Sequence variants of a helical minibinder against PaREP6

The site on the archaeal protein PaREP6 posed a problem of mixed chemistry. Its helices displayed aliphatic and aromatic side chains among many glutamates and arginines, so a binder had to cover the greasy patches without stranding the charges beside them.

The target sequence was: MEELARYFEDLEEELRRIRRERADWEFINSLPPRLRIALMYYIETGDLYVASRIAGIAAEEFNELRRRAKIPS

The 92-residue starting binder was: SIYKRLIAETLEQIVELFEIKAEFKRKELAYAVELVKRAEAGEITAEEAYQKYAVMHRAFMARFLDTLASLLKTLEEGIKALEAVERGGGGN

All structures and effects described here were predicted by a structural model and remain unverified by experiment. Each variant was made from the incumbent, the best design so far, and compared with it. Mutations always refer to the binder, and target residues are identified as such.

1. Think of E40W as a large downgrade to predicted binding. On the binder's first helix, E40 had only grazed target P33 and R34, and with tryptophan there the binder could not be placed reliably. The indole may have been too bulky, or the charge near R34 may have mattered.

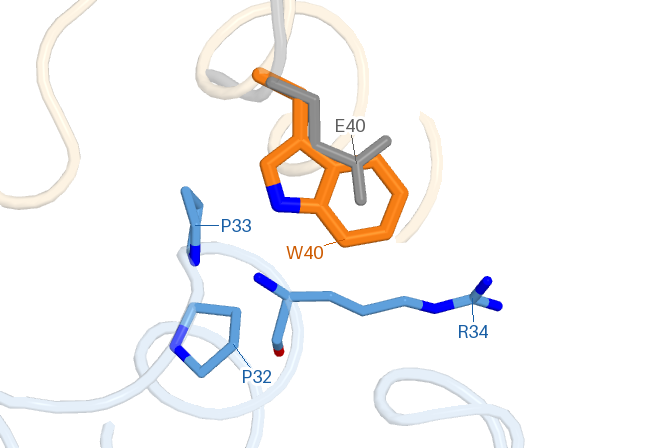
E40W laid onto the earlier design's pose near target P32, P33 and R34, with the old side chain gray, the new one orange and target residues blue. In every panel, a dashed line is a polar contact in that particular model; the description keeps to bonds found in a majority of the models.

2. On the matter of V36A, Y53V and H57R, predicted binding suffered badly. Binder V36 had rested against target R34 and I37, and binder H57 against target T45, while binder Y53 had hydrogen-bonded to the target backbone at I37, M40 and Y41. No dependable complex emerged, and the three mutations could not be judged separately.

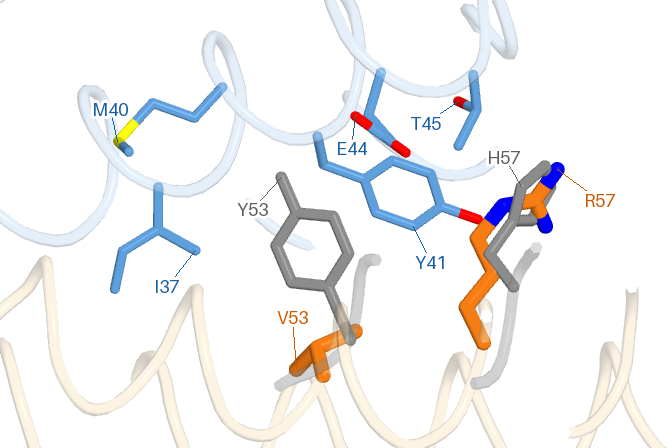
Y53V and H57R with target I37, M40, Y41, E44 and T45.

3. Y50F probably impaired binding severely, according to the model. On the binder's second helix, Y50 had lain against target M40 and E44 and hydrogen-bonded to the latter. Removing its hydroxyl left the binding mode uncertain, suggesting that the starting interface relied on that bond.

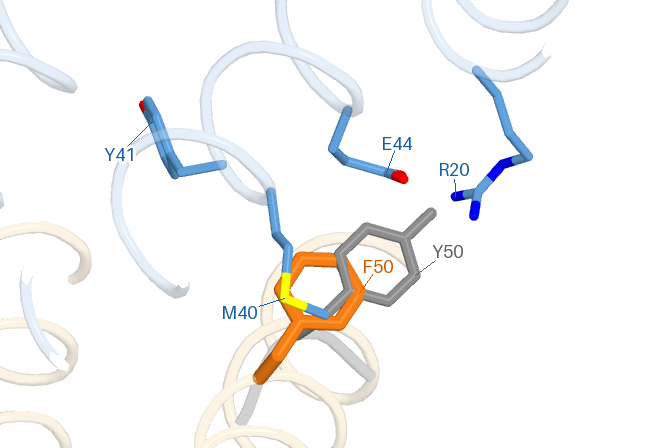
Y50F with target R20, M40, Y41 and E44.

4. What happened to predicted binding with L29A, H57R and M61L was that it fell steeply. Binder L29 had nestled among target V50, R53 and I54, whereas binder H57 met target T45 and binder M61 scarcely reached target E12. Losing the leucine's hydrophobic bulk was a plausible cause, but it was not tested alone, and there was no trustworthy structure to inspect.

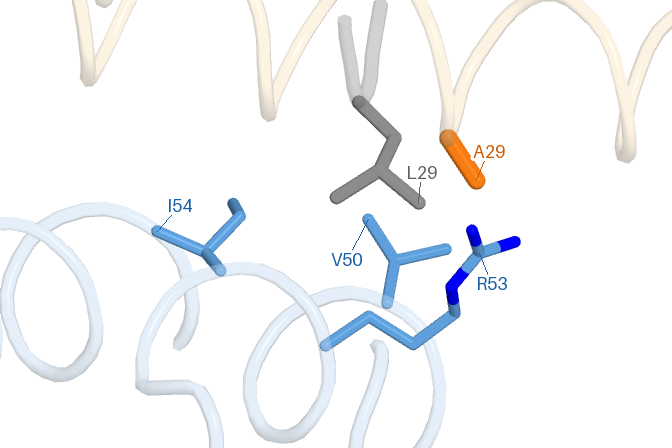
L29A with target V50, R53 and I54.

5. Carrying L6K, V36A and L65Y, the modelled complex appeared far more stable than the incumbent's. Binder Y65 kept the leucine's contacts with target F8 and E9 and also reached target E12, donating a hydrogen bond. Binder A36 still met target R34 and I37, and position 6 made no consistent contact before or after. Elsewhere, binder K25 gained a hydrogen bond to target Y41, and binder E40 settled against target R34. Tyrosine, offering both a ring and a donor to an aromatic and acidic patch, seemed the likeliest contributor, though it was not isolated. All three mutations were carried forward.

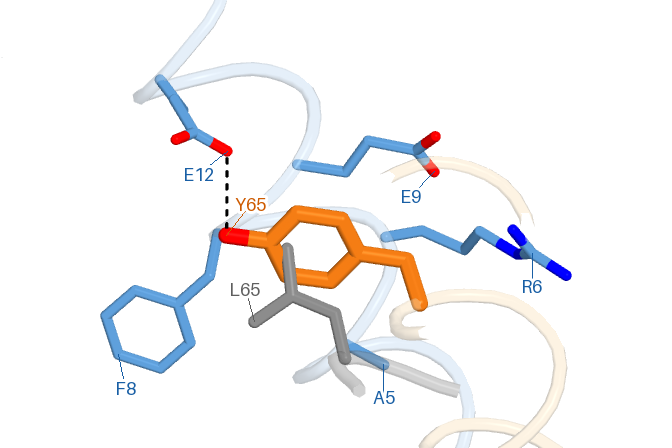
L65Y with target A5, R6, F8, E9 and E12.

6. E47V amounted to a major downgrade to predicted binding. Binder E47 had merely brushed target M40, so the contacts did not explain why a credible complex was lost. One possibility was that valine, a β-branched residue and a poor helix former, unsettled the second helix.

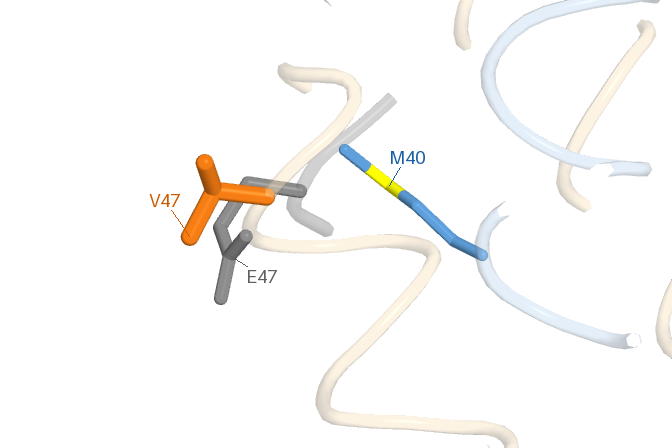
E47V with target M40.

7. As for E40Q, computed binding suffered heavily. Binder E40 had leaned on target R34, but glutamine only skimmed target P32, P33 and R34. Hydrogen bonds from binder K25 to target Y41 and from binder Y53 to the backbone of target I37 also went. Because glutamine nearly matches glutamate in size, this result, together with E40W, pointed to a need for negative charge beside the arginine.

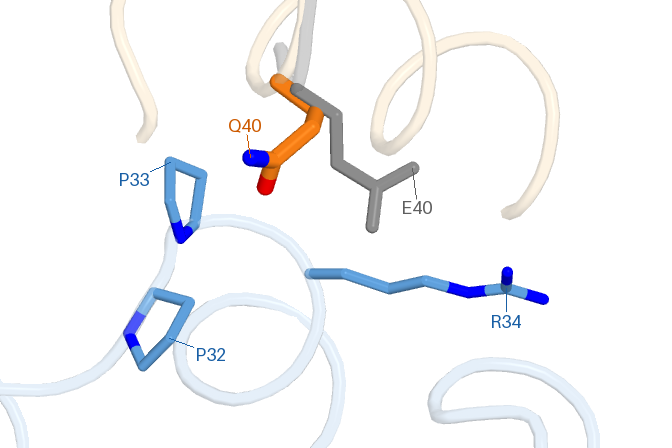
E40Q with target P32, P33 and R34.

8. V33L, A54L and H57R probably made little difference to binding, as modelled. Binder L33 stayed on target I54, and binder L54 made firmer contact with target E44. Binder R57 kept target T45 and formed a salt bridge with target E12, but approached the positive target R16. That repulsion, and the loss of binder Y53's hydrogen bonds to the target backbone, may have offset the gains. The incumbent stood.

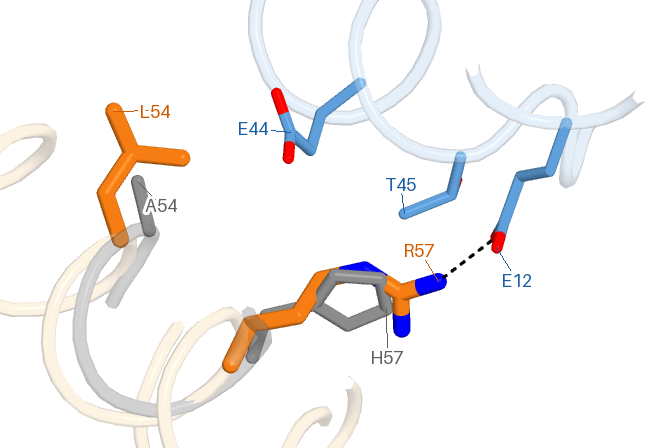
H57R and A54L with target E12, E44 and T45.

9. What happened to predicted binding with L72F was that it stayed put. Binder L72 had touched target M1, and phenylalanine extended the contact to target L4 and A5. Extra coverage at the tip of that helix apparently counted for little, and the mutation was not kept.

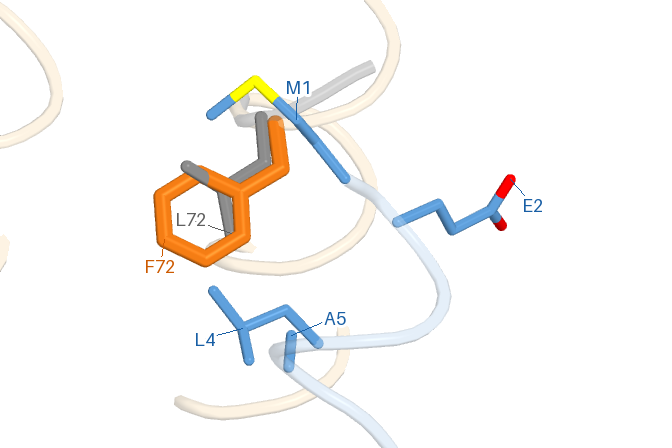
L72F with target M1, E2, L4 and A5.

10. Carrying E47W, the computed complex appeared about as stable as the incumbent's. Tryptophan lay against target M40, which glutamate had hardly reached, but it was not adopted. Since the charge proved dispensable here, the trouble with E47V more likely arose from valine itself.

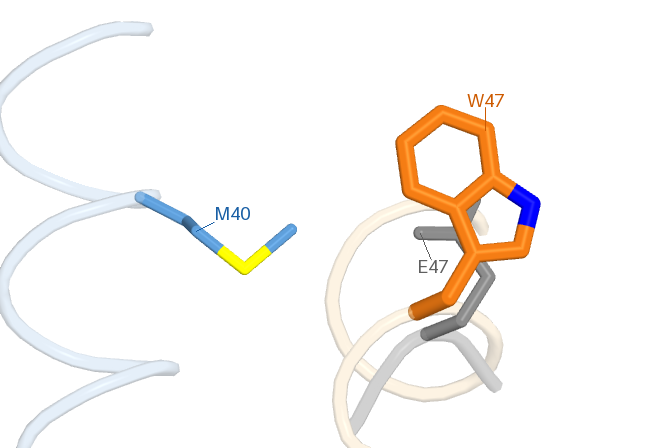
E47W with target M40.

11. Think of L68A, K73R and E76G as a severe downgrade to expected binding. Alanine largely withdrew from target A5, and glycine gave up the packing and backbone hydrogen bond that binder E76 had made with target M1. Binder R73 gained a salt bridge to target E2, and a repulsion from target E3 disappeared, yet these did not compensate. Lost packing and glycine's tendency to fray helices could both have contributed.

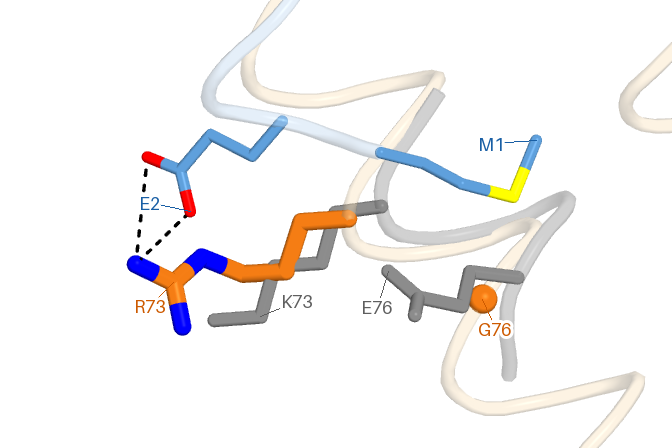
E76G and K73R with target M1 and E2.

12. On the matter of A36D, R58W and L68V, predicted binding suffered greatly. Binder A36 had sat against target R34 and I37, binder R58 had formed a salt bridge with target E44, and binder L68 had covered target A5. The variant found no convincing placement. Charge beside an isoleucine, a missing ion pair and a shorter, β-branched side chain were all possible causes.

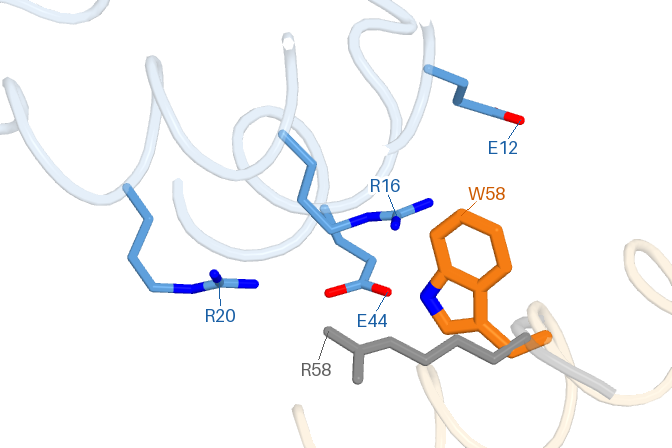
R58W laid onto the earlier design's pose near target E12, R16, R20 and E44.

13. Y50F, now in the background of variant 5, probably left binding unchanged, by the model's estimate. The ring lay against target M40 and E44 without the hydrogen bond, and binder A46 picked up target P33 while a few first-helix contacts slipped. The contrast with variant 3 suggested that an interface better supported elsewhere could spare the hydroxyl. The incumbent retained tyrosine.

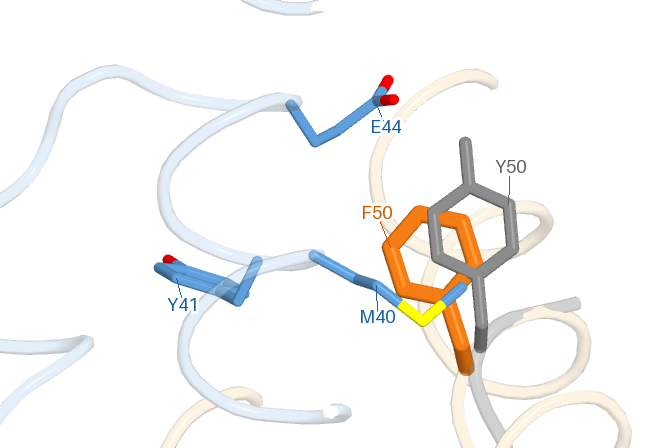
Y50F with target M40, Y41 and E44.

14. What happened to predicted binding with Y53I was that it went up. Binder Y53 had contacted target I37 and Y41 and hydrogen-bonded to their backbone, whereas isoleucine simply rested on Y41. Binder A46 gained target P33, but binder V33 and A36 lost packing, so contacts alone did not account for the improvement. Perhaps a compact hydrophobe fitted more easily than a phenol against an already hydrogen-bonded helix. Valine here had accompanied a large loss in variant 2, though with other mutations and in another background. Y53I was carried forward.

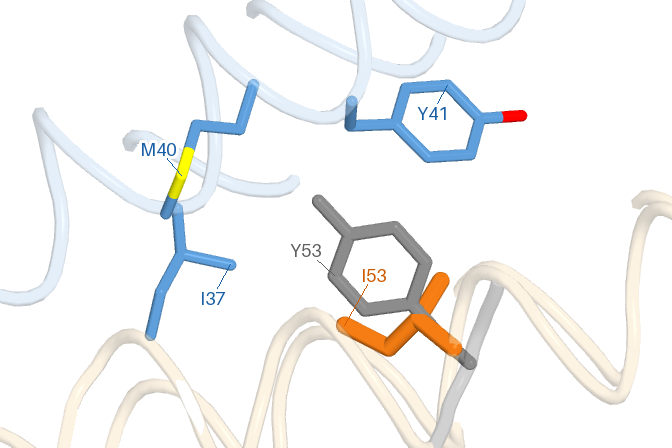
Y53I with target I37, M40 and Y41.

15. Carrying V33L, the modelled complex appeared roughly as stable as the incumbent's. Binder V33 had been at the fringe of target R34, R53 and I54. Leucine engaged I54 properly, but binder A36 came away from target R34, possibly an even trade. Valine stayed.

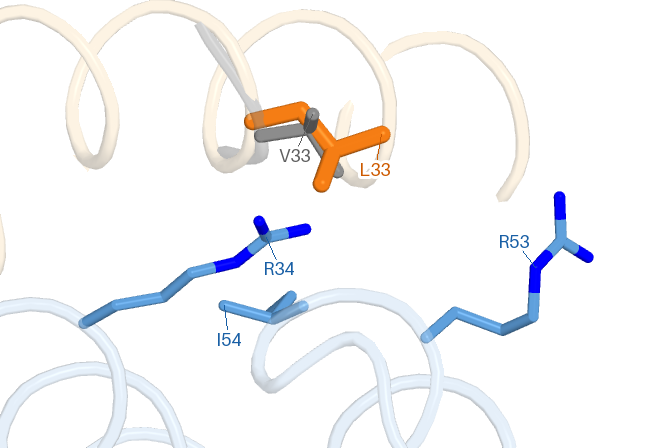
V33L with target R34, R53 and I54.

16. Think of V33M, Y50W and L72W as a neutral set for predicted binding. Methionine reached target R53, and binder W72 exchanged target M1 for L4. Binder W50 spread across target M40, Y41 and E44 but lacked tyrosine's hydrogen bond. These positions seemed to have room for larger side chains without any net benefit, and the incumbent remained.

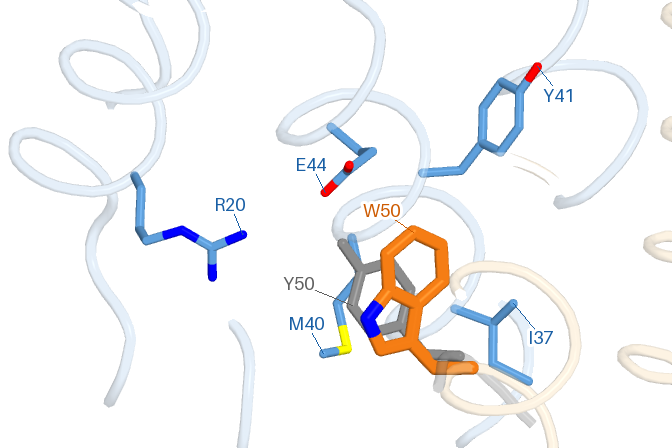
Y50W with target R20, I37, M40, Y41 and E44.

The best design overall was variant 14, carrying L6K, V36A, Y53I and L65Y. Its interface was modelled with confidence, and it was predicted to bind far better than the start.

Its sequence was: SIYKRKIAETLEQIVELFEIKAEFKRKELAYAVELAKRAEAGEITAEEAYQKIAVMHRAFMARFYDTLASLLKTLEEGIKALEAVERGGGGN

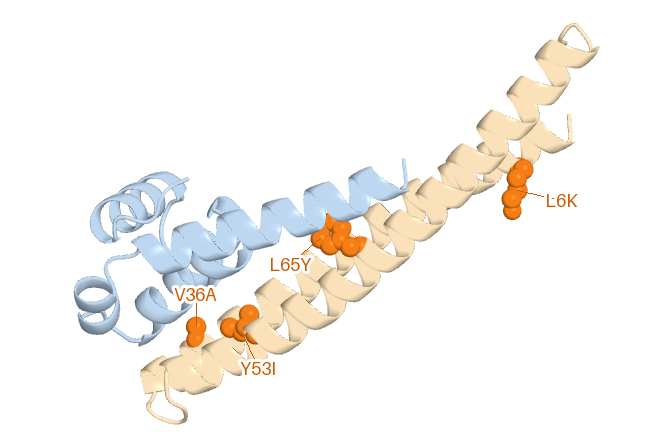
The whole final complex, with the target pale blue, the binder pale orange and side chains that differ from the start as orange spheres.

On the binder's first helix, the predictions favored designs with leucine at 29 against target V50, R53 and I54, and glutamate at 40 beside target R34. Binder K25 and E28 supplied hydrogen bonds to target Y41, with the lysine also pairing with target D47. On the second helix, they favored an aromatic ring at 50 over target M40 and E44, and isoleucine at 53 against target Y41. The best combination also had arginine at 58 paired with target E44, tyrosine at 65 spanning target F8 and E12, and binder L68 and E76 holding target A5 and M1.

Added bulk at binder positions 33, 47 and 72 brought no predicted gain. The changes to avoid were removing the charge at 40 and placing valine at 47. Less certainly, because they were tested only in combinations, the predictions also argued against trimming 29, 68 or 76, putting aspartate at 36, or replacing the arginine at 58.